Minibinder design against a Bacteroidota DUF4440 domain-containing protein

Target sequence: MKFLIFSCCILSGLASLAQTASDDVTMVKKLNEDWIHSYPGKDTATMARILADDLIMITPNGSRIGKQDILNSMASPSQQVKSTKVDKTEVRLVGNTAMVFAEASFVTVDNADGKEATGRTSYLDIYEKRHGRWVAIAAHVTYLGQ

Starting binder: SEREEGLRELVEAARENQEAFFQFIFVGAAVIEKQLKHAEKNPAQKKMVRLLRRLLKKFGPEGLFQLMQRAQRELQ

The predicted pose of the binder on its target:
Amino acid sequence: MKFLIFSCCILSGLASLAQTASDDVTMVKKLNEDWIHSYPGKDTATMARILADDLIMITPNGSRIGKQDILNSMASPSQQVKSTKVDKTEVRLVGNTAMVFAEASFVTVDNADGKEATGRTSYLDIYEKRHGRWVAIAAHVTYLGQ
Amino acid sequence: SEREEGLRELVEAARENQEAFFQFIFVGAAVIEKQLKHAEKNPAQKKMVRLLRRLLKKFGPEGLFQLMQRAQRELQ
């Protein structure tokens, strides 16, 4: 009787922790999708909500850029993204930190002649839960080709 | 034209060193100067950086990025 009661309490606590982790993984996966899908419409408002003010992104050539650099890049007239797709996603949750290992593909279009190009990236994004909300604090992007 | 010559130079340089070229293609016009500054001390990217800086001066950041998008398309 005593062992069964202790086991039930322990199992209830573990189930509650697993549900909380599952909700966090689902939220971070949604934020990753929202970030990638913000490019075709130049949805800078959505991106600004996802990116922490102190975010650092390492670009494919190793340079470091911040939140405003990313927003300005999306808003640039010469950047025209037709479509995006998240091809692979793996989320690893460690307390209030989430690591997103992912691949995405995108199609760009030349404004002048309507011709398209394709590209693929592999990336690691890091999210932190701040004041009950997940925000992206770091990213590292590798260009995979076309 | 000057733009067509710039495109031919960029396509030729990209064919010679595709790895160096594609490291810049993700960036967008707004950040190309930061990437060039970072890359200027990398011997493997020295020729590409010199070309991109010359084209940046001639056409501005938006003009350069448009040429880079066209060059990317030609490599496909």
């Amino acid at each position: 009787m005593k062992f069964l009661i202790f086991s039930c309490c322990i199992l209830s606590g573990l189930a509650s922790l697993a549900q909380t982790a599952s909700d966090d993984v689902t939220m971070v996966k949604k934020l990753n999708e929202d970030w990638i899908h913000s490019y075709p419409g130049k949805d800078t408002a959505t991106m600004a909500r996802i990116l922490a003010d102190d975010l650092i992104m390492i670009t494919p050539n190793g340079s470091r850029i911040g939140k405003q650099d990313i927003l300005n890049s999306m808003a640039s007239p010469s950047q025209q993204v037709k479509s995006t797709k998240v091809d692979k996603t793996e989320v690893r949750l460690v307390g209030n930190t989430a690591m997103v290992f992912a691949e995405a593909s995108f199609v760009t279009v030349d404004n002048a002649d309507g011709k398209e190009a394709t590209g693929r990236t592999s990336y690691l994004d890091i999210y932190e839960k701040r004041h009950g909300r997940w925000v992206a604090i770091a990213a590292h992007v590798t260009y995979l080709g076309q | 034209s000057e733009r067509e010559e710039g495109l031919r130079e960029l396509v030729e340089a990209a064919r010679e060193n595709q790895e160096a070229f594609f490291q810049f293609i993700f960036v967008g016009a707004a950040v190309i100067e930061k990437q060039l500054k970072h890359a200027e001390k990398n011997p493997a990217q020295k020729k590409m950086v010199r070309l991109l800086r010359r084209l940046l001066k001639k056409f501005g950041p938006e003009g350069l990025f448009q040429l880079m998008q066209r060059a990317q398309r030609e490599l496909q």

All structures here are modeled, and every effect on binding is a prediction rather than a measurement.

1. F65N edits a helix 5 residue that rests against target S78 and Q79. With this edit, predicted binding stays about flat. Asparagine gives up Q79 but hydrogen-bonds to S78, perhaps an even trade. The starting binder remains the current lead.

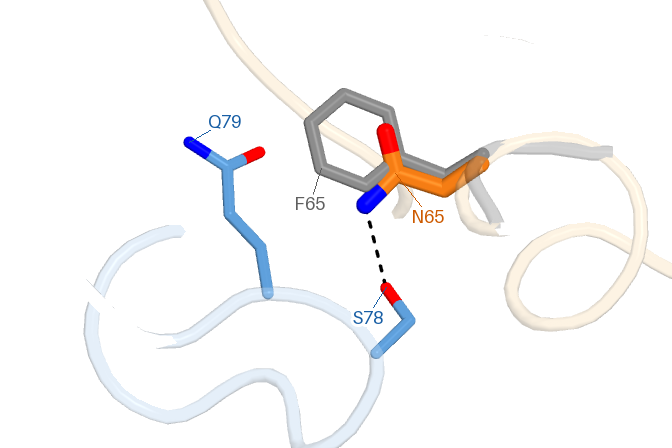
F65N beside target S78 and Q79, with the old side chain gray, the new one orange and target residues blue. Throughout, dashed lines are the polar contacts of just the one model drawn; some don't hold up in repeat predictions, and the text doesn't count them.

2. Q72F and R73K are neighbors in helix 5. Binder Q72 hydrogen-bonds to target Y143 and the T118 backbone, while R73 forms salt bridges with target D110 and D113. The pair is predicted to bind about as well as the current lead. Phenylalanine lies against target A117, T118 and Q146, and lysine keeps both bridges, which may explain the tie. Neither edit is kept.

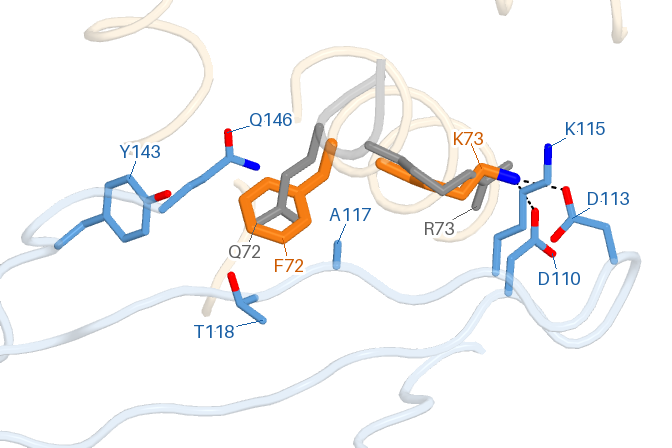
Q72F and R73K near target D110, D113, A117, T118, Y143 and Q146.

3. I25V, V27A, H38T and A44S come together. In helix 2, I25 touches target Y143 and the V27 backbone hydrogen-bonds to target S73. H38, in helix 3, lies along target N61, G62 and S63, while A44 has no lasting contact. The target is predicted to be held more tightly. V25 loses Y143, A27 keeps its backbone bond, and T38 swaps a hydrogen bond to the N61 backbone for one to S63. A small hydroxyl side chain may suit this strand, though no edit is isolated. All four enter the current lead.

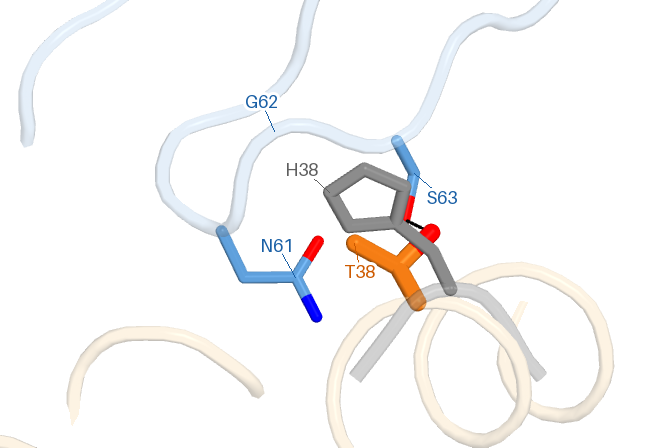
H38T beside target N61, G62 and S63.

4. R73K alone edits the arginine that bridges target D110 and D113. Once it is in the sequence, predicted affinity is lower. Lysine stays close but forms neither salt bridge in this model, possibly because its shorter side chain spans the aspartates less easily. The edit is dropped.

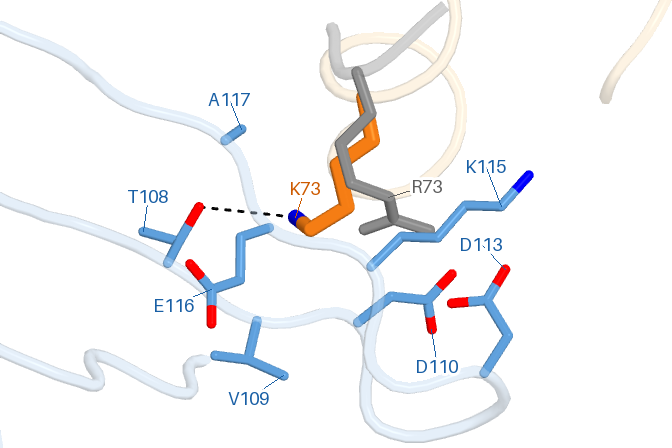
R73K near target D110, D113, K115, E116 and A117.

5. V25I, A29P, F65M and R73K are combined. Binder V25 has no regular partner, loop residue A29 grazes target S76 and S78, F65 meets S78 and Q79, and R73 bridges the aspartates. Predicted binding falls sharply. The model finds no reliable placement for the binder, so contacts cannot identify the cause. The current lead stands.

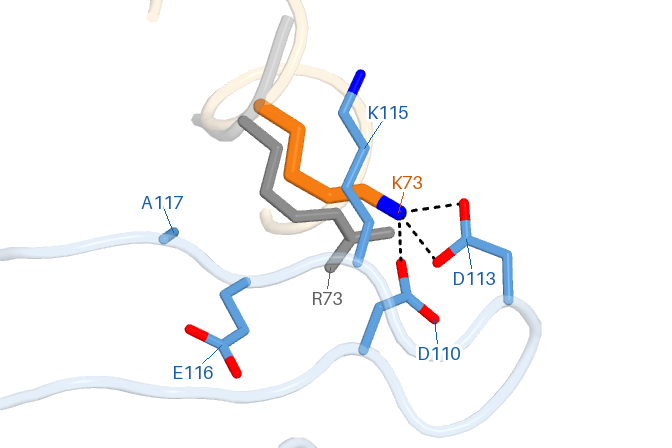
R73K with target D110, D113, K115, E116 and A117.

6. F65I replaces the ring against target S78 and Q79 with a branched aliphatic side chain. The edit is predicted to make the binder bind worse and is dropped. Isoleucine reaches only S78. Like asparagine it loses Q79, but it cannot offer a side-chain hydrogen bond in return, which may be the difference.

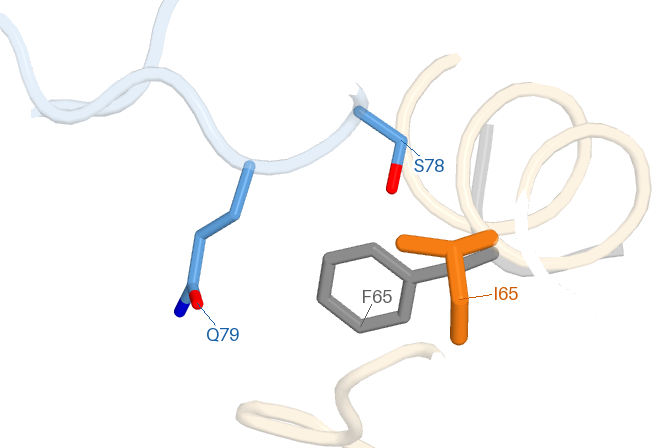
F65I beside target S78 and Q79.

7. F22W, F24W, F26Q and F65Y edit four phenylalanines. In helix 2, F22 touches target Y143, F24 brushes N61, and F26 sits against P60, T121 and V141. F65 meets target S78 and Q79. The modeled hold on the target is far weaker, and the current lead stays. No dependable complex emerges. Putting polar glutamine on a largely nonpolar patch is one plausible cause.

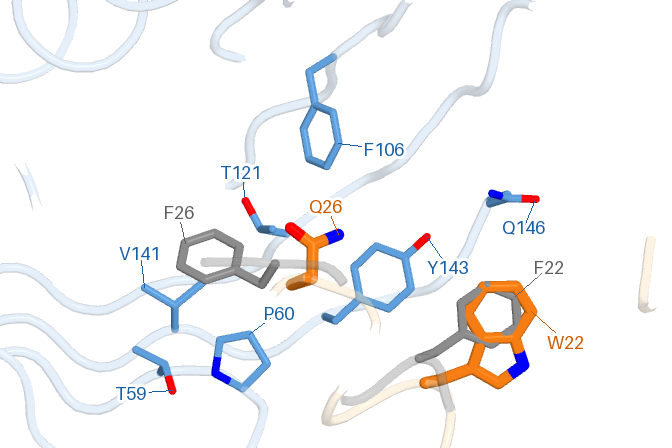
F26Q and F22W near target P60, F106, T121, V141 and Y143.

8. A30H enlarges a loop residue that touches N72 and S73 on a target helix. Predicted affinity is lower, so alanine stays. Histidine keeps both contacts, while binder F65 loses target Q79. The extra bulk may shift the binder, but the contacts explain little.

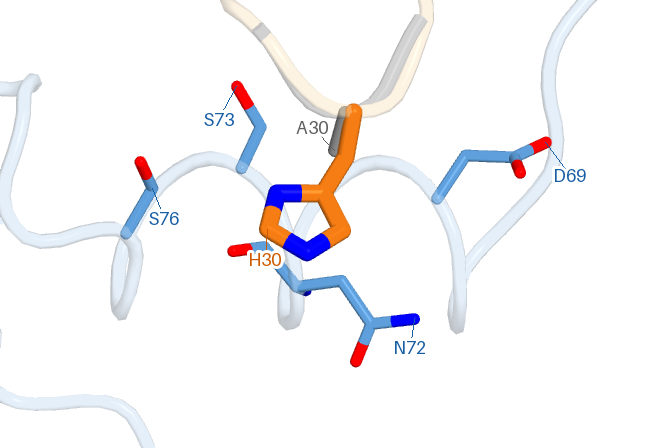
A30H near target D69, N72, S73 and S76.

9. F22Q replaces the ring on target Y143, and Q35S shortens a helix 3 residue that leans on target N61 and hydrogen-bonds to it through the backbone. Predicted binding goes up. Q22 still touches Y143, S35 keeps just the backbone bond, and binder F26 gains target F106. Better seating of F26 may help, though neither edit is tested alone. Both join the current lead.

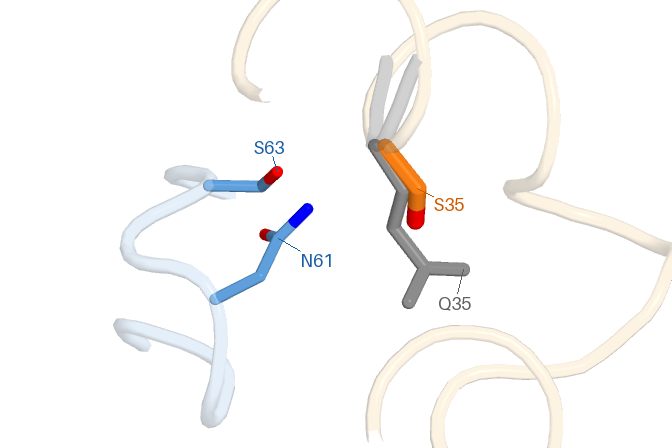
Q35S beside target N61 and S63.

10. V25Y, F26M, S35A and T38N come as a set. Binder V25 has no stable contact, F26 covers target P60, F106, T121, V141 and Y143, and S35 and T38 hydrogen-bond to target N61 and S63 respectively. This candidate is predicted to bind far worse and is discarded. Its placement is uncertain, but losing the F26 ring is again a suspect.

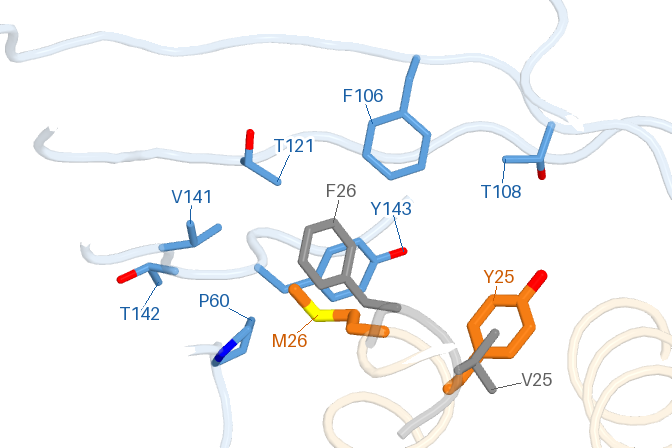
F26M and V25Y laid onto the earlier design's pose, near target P60, F106, T121, V141 and Y143.

11. R73K is tried alone on the updated lead, where arginine bridges target D110 and D113 and touches K115. The target is predicted to be held more weakly, and arginine stays. Lysine loses K115 but keeps both bridges this time, so broken salt bridges cannot be the whole explanation for its cost.

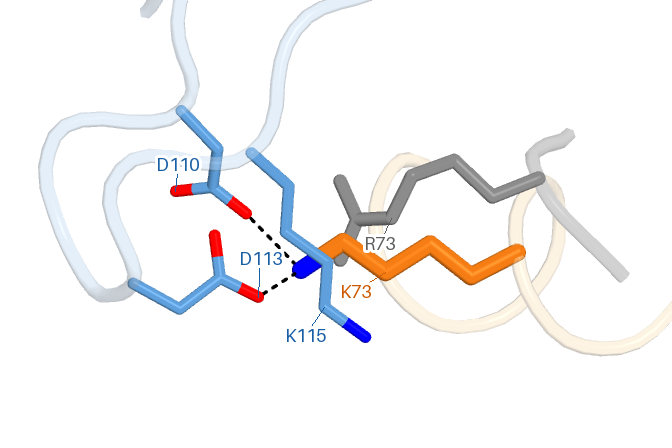
R73K beside target D110, D113 and K115.

12. A29P, K37E, P61A and R73K are combined. Binder A29 skims target S78 and R73 bridges the aspartates, while K37 in helix 3 and P61 in helix 5 make no lasting contact. Predicted affinity is higher, and all four are carried forward. P29 settles against target P77 and S78, and K73 keeps both bridges. Proline may stiffen the loop, and alanine may steady helix 5. Since R73K alone fared worse, the gain probably comes from the other edits or the combination.

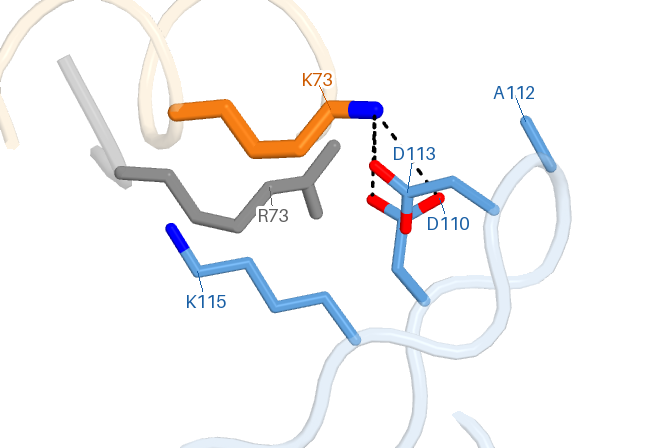
R73K near target D110, A112, D113 and K115.

13. F26V, A30Q, V31Y and Q69H come together. Binder F26 covers the patch around target V141, A30 touches target N72 and S73, and V31 meets target I65 and D69. Q69, in helix 5, hydrogen-bonds to the target S78 backbone and touches Q79. Predicted binding drops steeply, leaving the current lead in place. No trustworthy pose results. Shrinking F26 while enlarging two loop residues may spoil the fit.

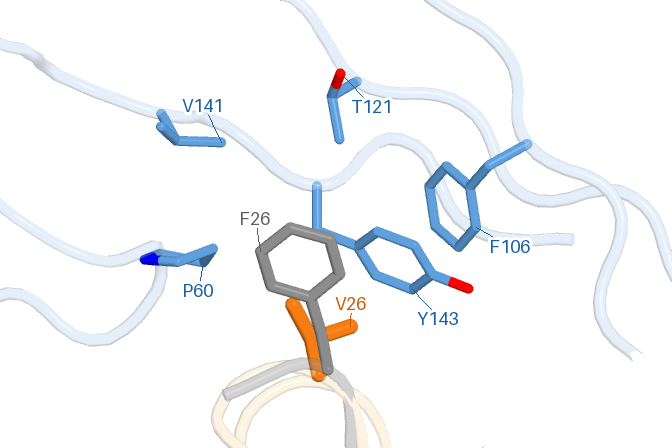
F26V laid onto the earlier design's pose, near target P60, F106, T121, V141 and Y143.

14. Q69H alone edits the glutamine beside target S78 and Q79. It is predicted to make the binder bind better and enters the current lead. Histidine hydrogen-bonds to S78 and lies against both residues, so a flat, polar ring seems to suit this loop. The previous candidate's loss therefore probably involves its other edits.

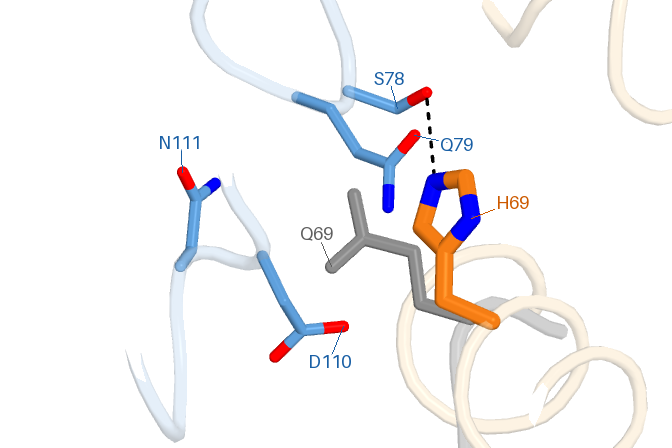
Q69H near target S78, Q79, D110 and N111.

15. Q22E, F26L, K34E and Q76S are combined. Binder Q22 and F26 both touch target Y143, K34 in helix 3 forms a salt bridge with target D69, and terminal Q76 hydrogen-bonds to target Q146. The predicted hold is much weaker, and the set is dropped. The binder cannot be placed reliably. Glutamate may repel D69, and leucine may cover less of the F26 patch.

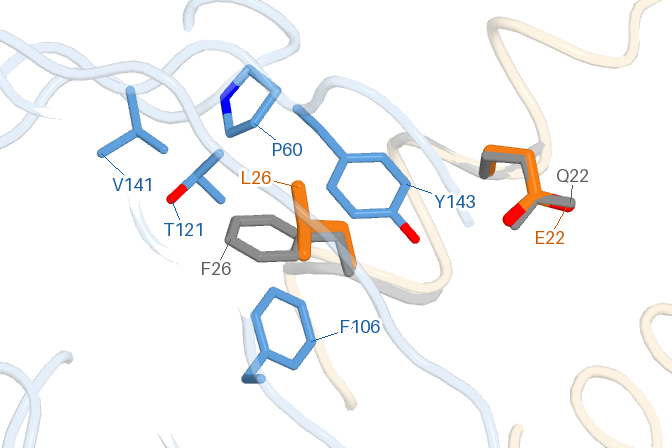
F26L and Q22E laid onto the earlier design's pose, near target P60, F106, T121, V141 and Y143.

16. F26M, T38A, H69R and K73R edit residues that meet the target's V141 patch, S63, S78 and aspartate pair, respectively. Predicted affinity is far lower, and the current lead stands. M26 touches only Y143, A38 loses the S63 hydrogen bond, R69 hardly reaches S78, and R73 meets A112 without either bridge. With all four sites weakened, no single edit can be blamed.

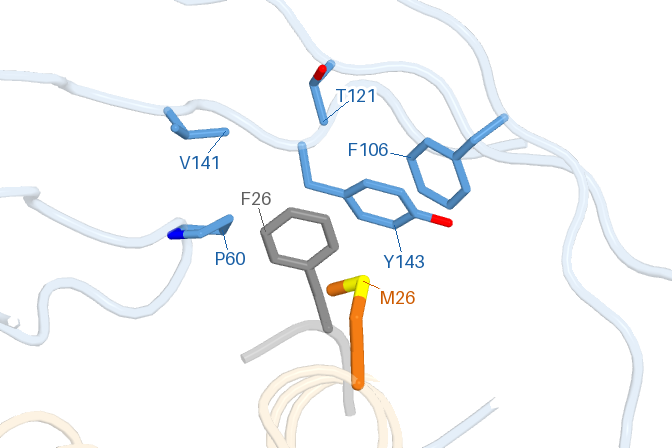
F26M near target P60, F106, T121, V141 and Y143.

The best design is candidate 14, which has a confidently modeled interface and is predicted to bind far better than the start.

Final binder: SEREEGLRELVEAARENQEAFQQFVFAGPAVIEKSLETAEKNPSQKKMVRLLRRLLKKFGAEGLFQLMHRAQKELQ

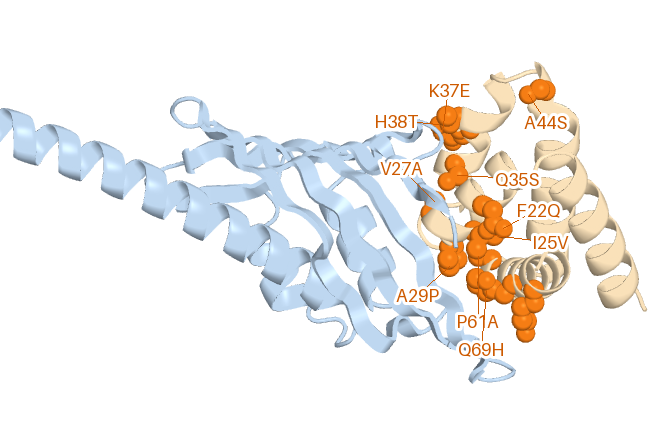
The final complex, with the target pale blue, the binder pale orange and side chains that differ from the start as orange spheres.

The predictions favor phenylalanine at binder position 26, against target P60, F106, T121, V141 and Y143. Every candidate replacing it fares far worse, though always alongside other edits. The target's S78 and Q79 loop favors histidine at 69, the only gain traced to one edit, with phenylalanine at 65 or, in the starting binder, asparagine.

Along target N61 to S63, the favored design has small hydroxyl residues at 35 and 38. It also has glutamine at 22, proline at 29, valine at 31, and lysines at 34 and 73 facing target D69 and the D110 and D113 pair. At 73, arginine does better than lysine in direct comparisons. The predictions argue against isoleucine at 65, histidine in place of the small alanine at 30 and, less certainly, a negative charge at 34.